# Side-chain choices for a nanobody against ParE

The target is the plasmid stabilization system protein ParE, from Flavobacterium.

Target sequence: MYNLHFIKEALLDIEETVLWYEEQRSGLSYDFELCLEAGLNKISRNPSSFQKRYKSVKILFISRFPYGIHYIINDEKISIIGVFHTSRSPRNWEFRLNSPL

Starting nanobody, numbered sequentially along its chain: QVQLVETGGGLVQPGGSLRLSCTASGFRMIVGQYNWVRQAPGKGLEWLSGIDGIEDTTYYADSVKGRFTISRDNAKNTLYLQMNSLQPDDTAVYFCARLLRTRREVRFDYWGQGTQVTVSS

A model of the two together, with the target as the first chain:
């Protein structure tokens, strides 16, 4: 099992998405959080099992919600670089590949 | 319904220890930072300690560093504060609170009702 590191922008993605779902319907953010947590656990347990989608970025699509966890693996370190709606273009997040630890 | 509920407060003698718990319902402790804040009689709020919801990075006010330990159990959706070497000055109502951080704002948005800790002979 691997420890996950989150770049700051990825943490902000999560926080803003959860807030958005809470504003849509009470309780909906709870379901999103459970599905997100399950996805993060899958990545931590088996980070290499998911397909590369763009420039070494791997994406795990979470259950029930149209979001992907975008991450990279370098030297046994897993870095979560974003949590995005499935329609989001790589142009909107590819600059994060140069973000520090 | 979103809730934070503190338990574990009580009366303890100087030098004693207590472990406070804060259980979340209606949400998971993933978003934001989870904090312990206290209010002594007649005083304002004092931030004590925080832990990040995802990365578990811990933070302490200088006044409690070395005596208090923040932790959490994700399976139980529960935040803890282990308080050692308690003194009368630690007498207060202890709250847990979520600090929400977005690109536009930073605020405490969820608060528990508090639990009383009294340190006296």
């Amino acid at each position: 099992m691997y420890n996950l590191h989150f770049i700051k922008e990825a943490l902000l993605d999560i926080e803003e998405t959860v807030l958005w779902y809470e504003e849509q319907r009470s309780g909906l953010s709870y379901d999103f959080e459970l599905c997100l947590e399950a996805g993060l656990n899958k990545i931590s347990r088996n980070p290499s099992s998911f397909q590369k989608r763009y420039k070494s970025v791997k994406i795990l699509f979470i259950s029930r919600f149209p979001y992907g966890i975008h991450y990279i693996i370098n030297d046994e370190k897993i870095s979560i670089i974003g949590v995005f709606h499935t329609s989001r273009s790589p142009r909107n997040w590819e600059f994060r590949l140069n973000s520090p630890l | 319904q979103v809730q934070l509920v503190e338990t574990g407060g009580g009366l303890v003698q100087p030098g004693g220890s207590l472990r406070l718990s804060c259980t979340a319902s209606g949400f998971r402790m993933i978003v934001g930072q989870y904090n312990w804040v206290r209010q002594a009689p007649g005083k304002g709020l004092e931030w004590l300690s925080g832990i990040d919801g995802i990365e578990d990075t811990t933070y302490y006010a200088d006044s409690v560093k070395g005596r208090f330990t923040i932790s959490r159990d994700n399976a139980k959706n529960t935040l803890y504060l282990q308080m050692n070497s308690l003194q009368p000055d630690d007498t207060a109502v202890y709250f847990c609170a979520r600090l929400l951080r977005t690109r536009r704002e930073v605020r405490f948005d969820y608060w528990g009702q508090g639990t009383q800790v009294t340190v006296s002979s």

All structures and binding outcomes here are computed, and none is measured.

## 1. R101L+Y110N

Q: In the binder's CDR3 loop, Arg101 forms a salt bridge with target Glu15, and Tyr110 grazes target Glu22. What does R101L+Y110N do?

A: Predicted binding is weaker, with no reliable pose, so the starting design remains the baseline. Losing the salt bridge may contribute, but the two swaps cannot be judged separately.

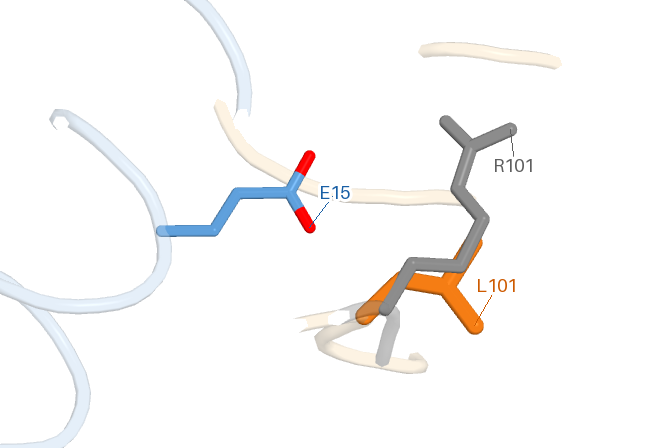
R101L beside target Glu15, with the old side chain gray, the new one orange and target residues blue. These views use one predicted model apiece and draw its polar contacts as dashes; some don't hold up in repeat predictions, and the text doesn't count them.

## 2. V31K

Q: Val31, in CDR1, rests against target Glu15 and Val18. How does V31K fare?

A: Computed binding goes down sharply, and no convincing pose emerges. Although Glu15 is nearby, this spot probably favors a nonpolar side chain, since partly burying lysine's charge is costly.

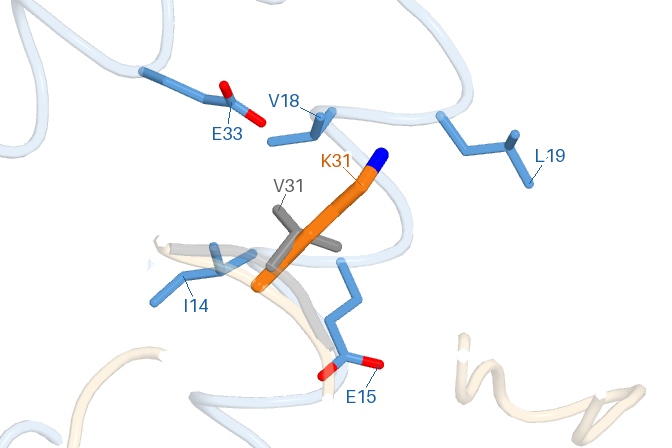
V31K among target Ile14, Glu15, Val18, Leu19 and Glu33.

## 3. R28Y+R101P

Q: Arg28, in CDR1, lies against target Tyr30, Glu33 and Leu34, with a backbone hydrogen bond to Glu33 and a salt bridge to Glu37. Binder Arg101 pairs with target Glu15. What follows from R28Y+R101P?

A: Predicted affinity is about the same, and the baseline stays. The pose differs: Tyr28 meets target Leu4, Phe6, Glu37 and Leu40 and hydrogen-bonds to Asn41, while Pro101 brushes target Leu19. The new contacts may offset the lost salt bridges.

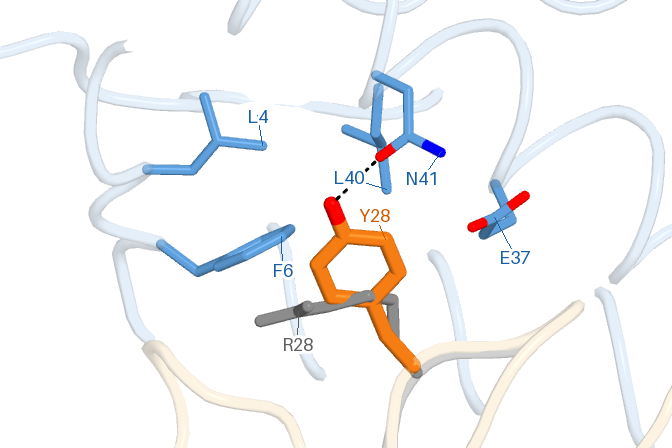
R28Y with target Leu4, Phe6, Glu37, Leu40 and Asn41, the old binder overlaid on the new pose.

## 4. V31I

Q: Binder Val31 sits against target Glu15 and Val18. What happens when V31I adds one carbon?

A: Predicted affinity increases, and this variant becomes the baseline. Ile31 keeps those neighbors and also reaches target Ile14. The extra nonpolar packing seems to outweigh losses in CDR3, where Thr102 leaves target Glu16 and Arg103 loses its hydrogen bond to the backbone of target Glu9.

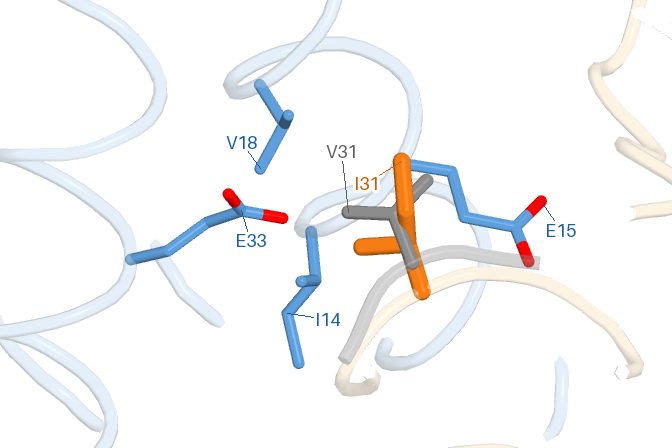
V31I with target Ile14, Glu15, Val18 and Glu33.

## 5. G32R

Q: The backbone of Gly32, in CDR1, hydrogen-bonds to target Glu15. What does G32R bring?

A: The prediction is roughly level, and glycine stays. Arg32 lies along target Glu15 and Val18 and forms a salt bridge with Glu22. Among other shifts, binder Ile31 loses contact with Glu15 and Val18, so gains and losses may cancel.

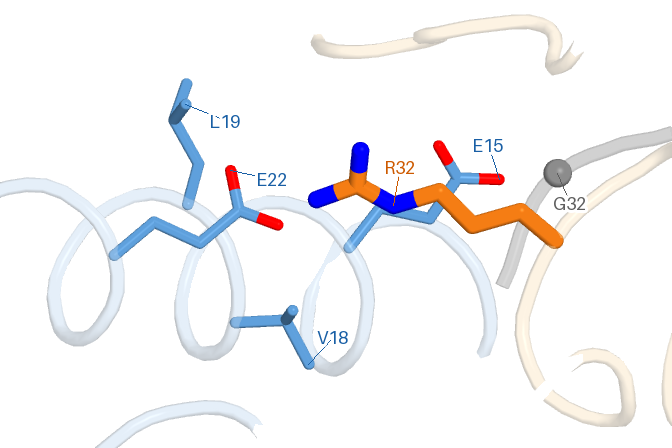
G32R with target Glu15, Val18, Leu19 and Glu22.

## 6. F27L+R103L

Q: Phe27, in CDR1, skims target Tyr30 and Glu33. Arg103, in CDR3, forms salt bridges with target Glu9, Asp13 and Glu16 and leans on Leu12, near the target's like-charged Arg96. Where does F27L+R103L land?

A: It comes out far behind in the prediction, without a dependable pose. Leucine cannot pair with that acidic cluster, which is a likely cause, though F27L may contribute.

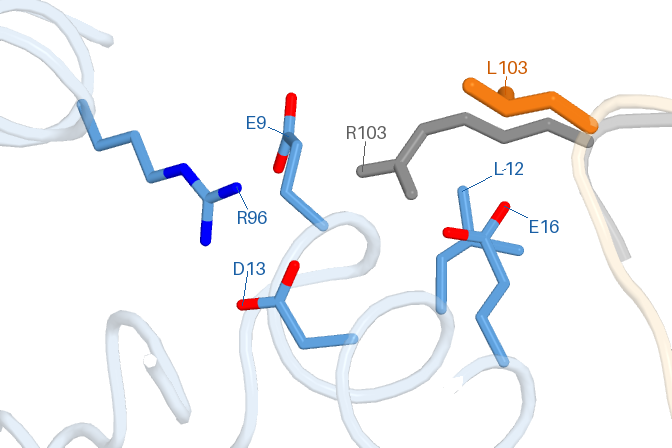
R103L with target Glu9, Leu12, Asp13, Glu16 and Arg96.

## 7. G32D+E55P

Q: Binder Gly32 hydrogen-bonds to target Glu15. Glu55, in CDR2, touches target Phe6 and hydrogen-bonds to its backbone. What is the effect of G32D+E55P?

A: Computed binding goes down, and the placement is uncertain. Aspartate could repel Glu15, and proline could distort CDR2, but neither explanation is tested alone.

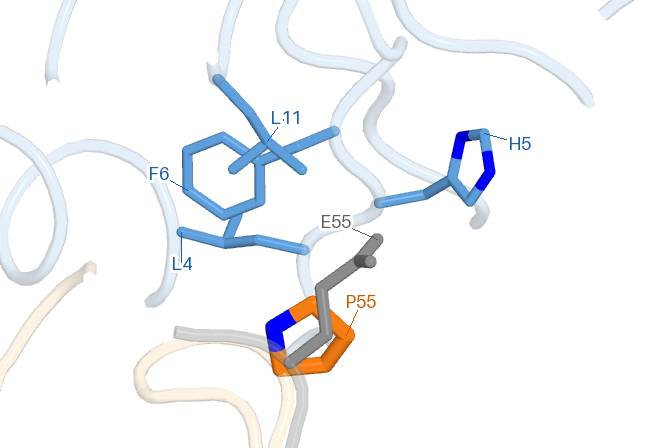
E55P with target Leu4, His5, Phe6 and Leu11.

## 8. R28F+E55S

Q: Binder Arg28 pairs with target Glu37 and lies along its helix, while binder Glu55 contacts target Phe6. How does R28F+E55S compare?

A: Predicted affinity decreases, leaving no trustworthy pose to inspect. Phenylalanine cannot keep the salt bridge, and serine may be too small to pack well. Either could matter.

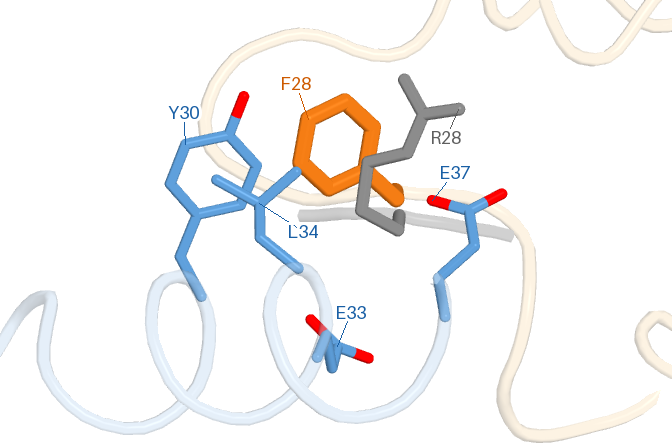
R28F with target Tyr30, Glu33, Leu34 and Glu37, the variant overlaid on the earlier pose.

## 9. E55L+R103N

Q: Binder Glu55 hydrogen-bonds to target Phe6, and binder Arg103 engages target Glu9, Asp13 and Glu16. What comes of E55L+R103N?

A: Predicted binding is much weaker, and the pose is unresolved. Asparagine is polar but short and neutral, so it probably serves the acidic cluster poorly. The share due to E55L is unknown.

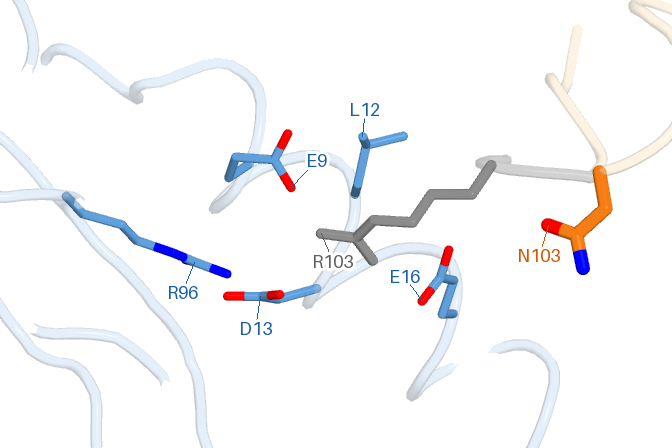
R103N with target Glu9, Leu12, Asp13, Glu16 and Arg96, the variant overlaid on the earlier pose.

## 10. R103Y

Q: Besides pairing with those acids, binder Arg103 touches target Leu12 and sits near target Arg96. What does R103Y do by itself?

A: The variant comes out behind in the prediction, with no clear pose. This single swap shows that arginine matters here, presumably because its salt bridges outweigh any repulsion from Arg96.

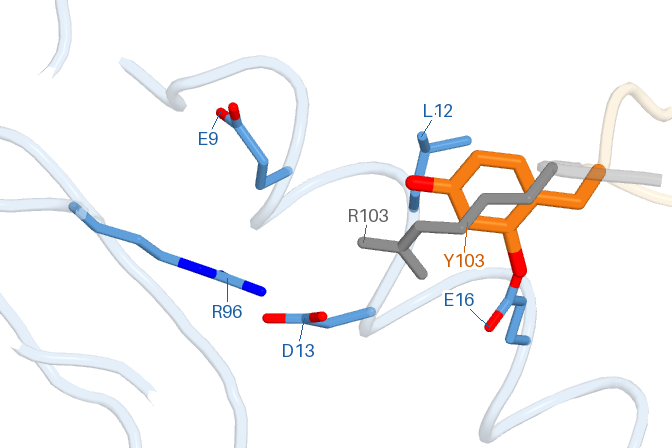
R103Y with target Glu9, Leu12, Asp13, Glu16 and Arg96.

## 11. I54L

Q: Ile54, in CDR2, nestles against target Phe6 and Leu11. What happens when I54L moves the side chain's branch point?

A: Computed binding goes up, and I54L joins V31I in the baseline. Leu54 keeps those contacts and adds target Ile14. The two residues are the same size, so leucine's shape likely suits this hydrophobic patch better.

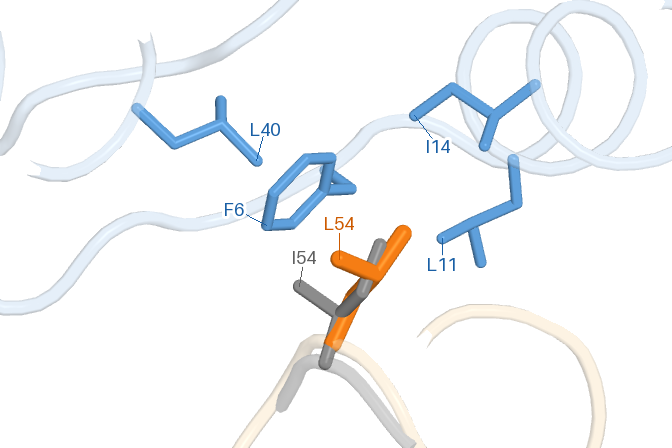
I54L with target Phe6, Leu11, Ile14 and Leu40.

## 12. R28L+Y110E

Q: Binder Arg28 bridges to target Glu37, and in this baseline Tyr110 hydrogen-bonds to target Glu22. How does R28L+Y110E turn out?

A: Predicted affinity decreases steeply, and the pose shifts. Leu28 keeps the backbone bond to target Glu33 and touches Leu36 and Glu37, but the salt bridge is gone. Glu110 puts a negative charge beside target Glu22. Both charge changes plausibly hurt, as may lost packing at binder Ile31 and Leu54.

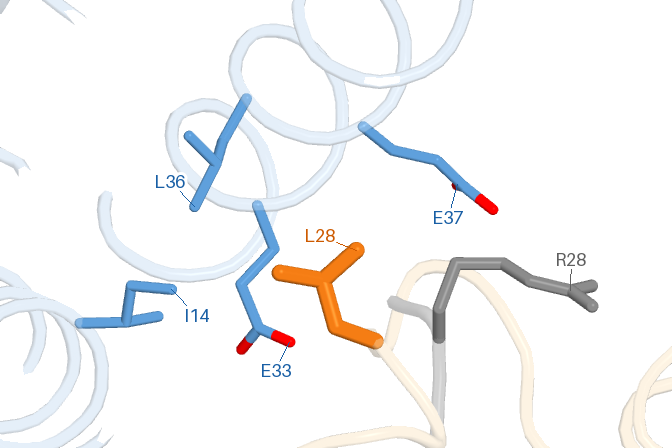
R28L with target Ile14, Glu33, Leu36 and Glu37, the old binder overlaid on the new pose.

## 13. D52Q+E55T

Q: In CDR2, Asp52 has no lasting target contact, while Glu55 touches and hydrogen-bonds to target Phe6. What does D52Q+E55T change?

A: Predicted binding is stronger, and both swaps enter the baseline. Gln52 meets target Leu11 and hydrogen-bonds to Glu15. Thr55 gives up the hydrogen bond but rests on target Phe6 and Leu11. Elsewhere, binder Arg28 lets go of target Tyr30 and Glu33. The new contacts, and less negative charge facing an acidic surface, may explain the gain, though neither swap can claim it alone.

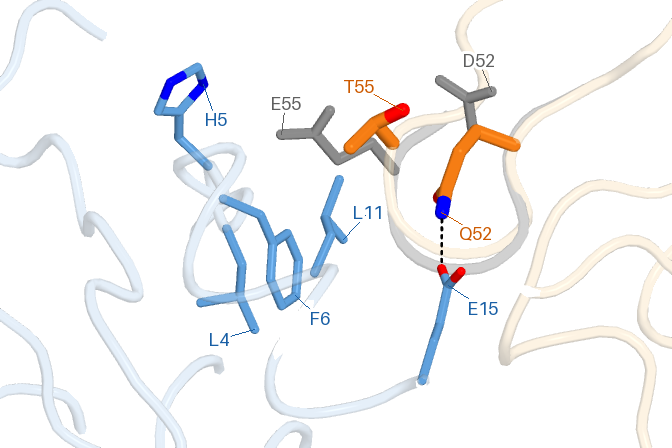
D52Q+E55T with target Leu4, His5, Phe6, Leu11 and Glu15.

## 14. R101K

Q: Binder Arg101 now contacts target Glu15 through a backbone hydrogen bond. What should we expect from R101K?

A: Computed binding holds about steady, so the baseline is unchanged. Lys101 makes the same backbone bond and keeps the charge, which probably explains the tie.

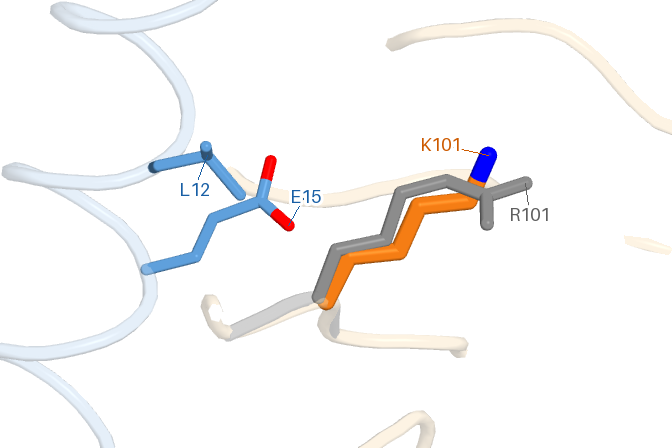
R101K with target Leu12 and Glu15.

## 15. D109N

Q: Asp109, in CDR3, has no regular partner on the target. How does D109N do?

A: Predicted affinity hardly moves, and the swap is not kept. Asn109 hydrogen-bonds to target Glu22, and binder Tyr110 settles against that glutamate. A surface hydrogen bond may gain little because it replaces bonds to water.

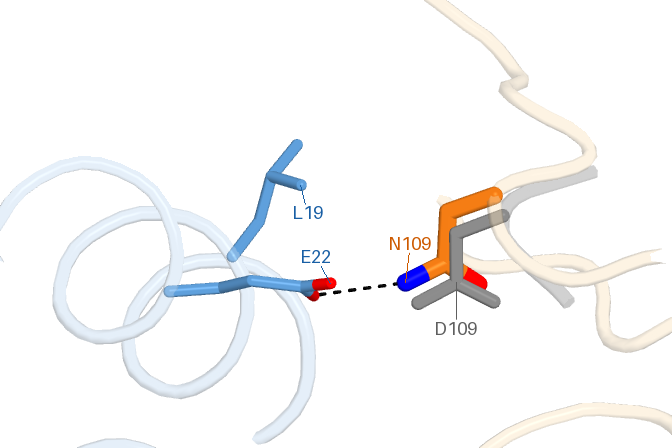
D109N with target Leu19 and Glu22.

## 16. F108Y

Q: Phe108, in CDR3, makes no persistent target contact. What happens when F108Y adds a hydroxyl?

A: The variant roughly ties in the prediction and is set aside. Tyr108 also stays clear of the target, so the hydroxyl apparently finds no partner there.

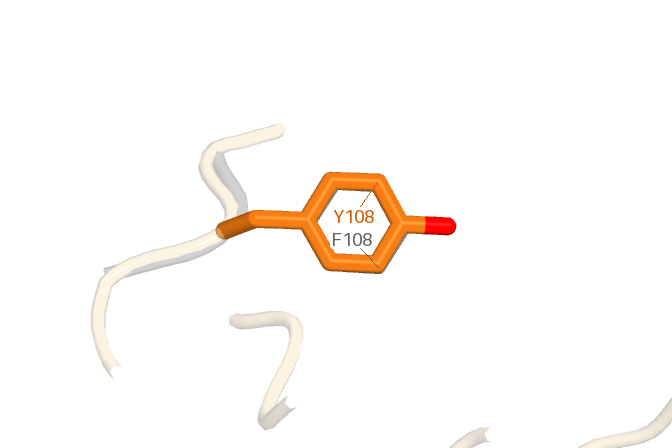
F108Y, with no target residue close enough to draw.

## 17. R101K+D109N

Q: The backbone of binder Arg101 bonds to target Glu15, while binder Asp109 lacks a stable target contact. What does R101K+D109N give?

A: Predicted binding is essentially unchanged, and the baseline stands. Lys101 retains the backbone bond, and binder Asn109 and Tyr110 engage target Glu22, just as with the separate swaps.

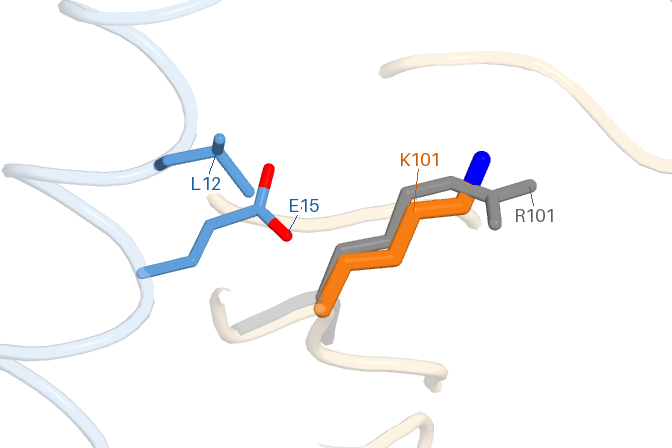
R101K with target Leu12 and Glu15.

## 18. Y34M+R101K

Q: Tyr34, in CDR1, has no consistent target contact, and binder Arg101 has its backbone bond to target Glu15. What results from Y34M+R101K?

A: It comes out ahead in the prediction and becomes the baseline. Lys101 keeps the bond, and Met34 has no consistent target contact either. Binder Arg28 regains target Tyr30 and Glu33, while some other CDR1 packing is lost. Since R101K alone changes little, Y34M appears responsible, at least alongside Lys101. Its own contacts do not explain this, but it may reposition the loop.

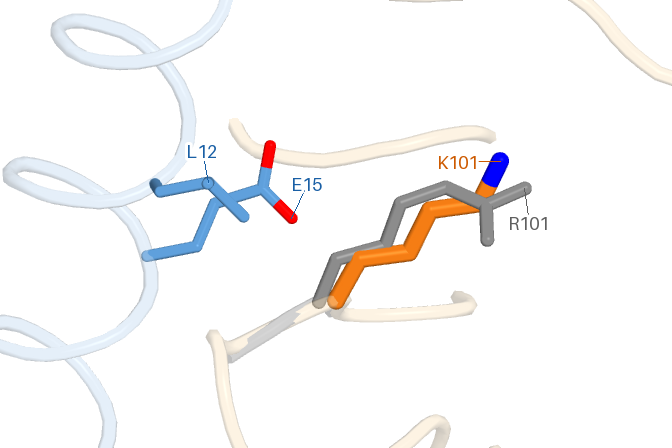
R101K with target Leu12 and Glu15.

## What ParE wants from a binder

The best design overall is V31I+Y34M+D52Q+I54L+E55T+R101K. Its predicted binding is far stronger than that of the starting design, and its interface is modelled with confidence.

Final sequence: QVQLVETGGGLVQPGGSLRLSCTASGFRMIIGQMNWVRQAPGKGLEWLSGIQGLTDTTYYADSVKGRFTISRDNAKNTLYLQMNSLQPDDTAVYFCARLLKTRREVRFDYWGQGTQVTVSS

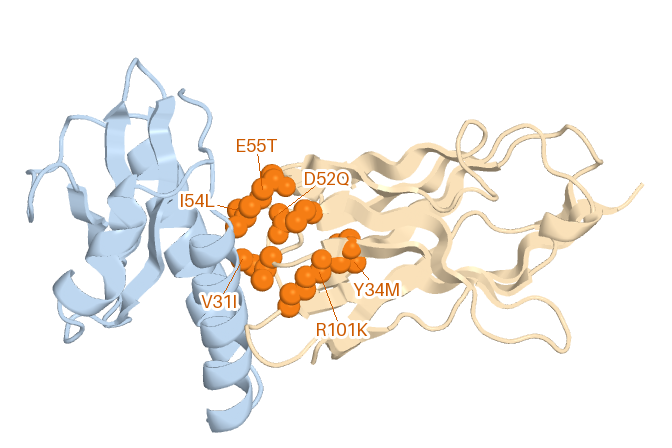
The whole final complex, with the target pale blue, the binder pale orange and side chains that differ from the start as orange spheres.

The predictions favor positive charge facing the target's acidic helices. Binder Arg103 is the clearest case, pairing with target Glu9, Asp13 and Glu16. Binder Arg28 pairs with target Glu37, and Arg98 with target Glu33, although neither is tested alone. Binder position 101 accepts arginine or lysine.

They also favor well-fitted nonpolar side chains: isoleucine at binder position 31, against target Val18, and leucine at 54, against target Phe6 and Leu11. Neutral Gln52 and Thr55 together are preferred to the binder's original acids, and methionine at 34 seems to help indirectly.

The predictions argue against replacing Arg103 or placing lysine at 31. Acids at binder positions 32 and 110, near target Glu15 and Glu22, also look unfavorable, though that evidence comes from paired swaps. Extra polar contacts to target Glu22 bring no clear predicted gain.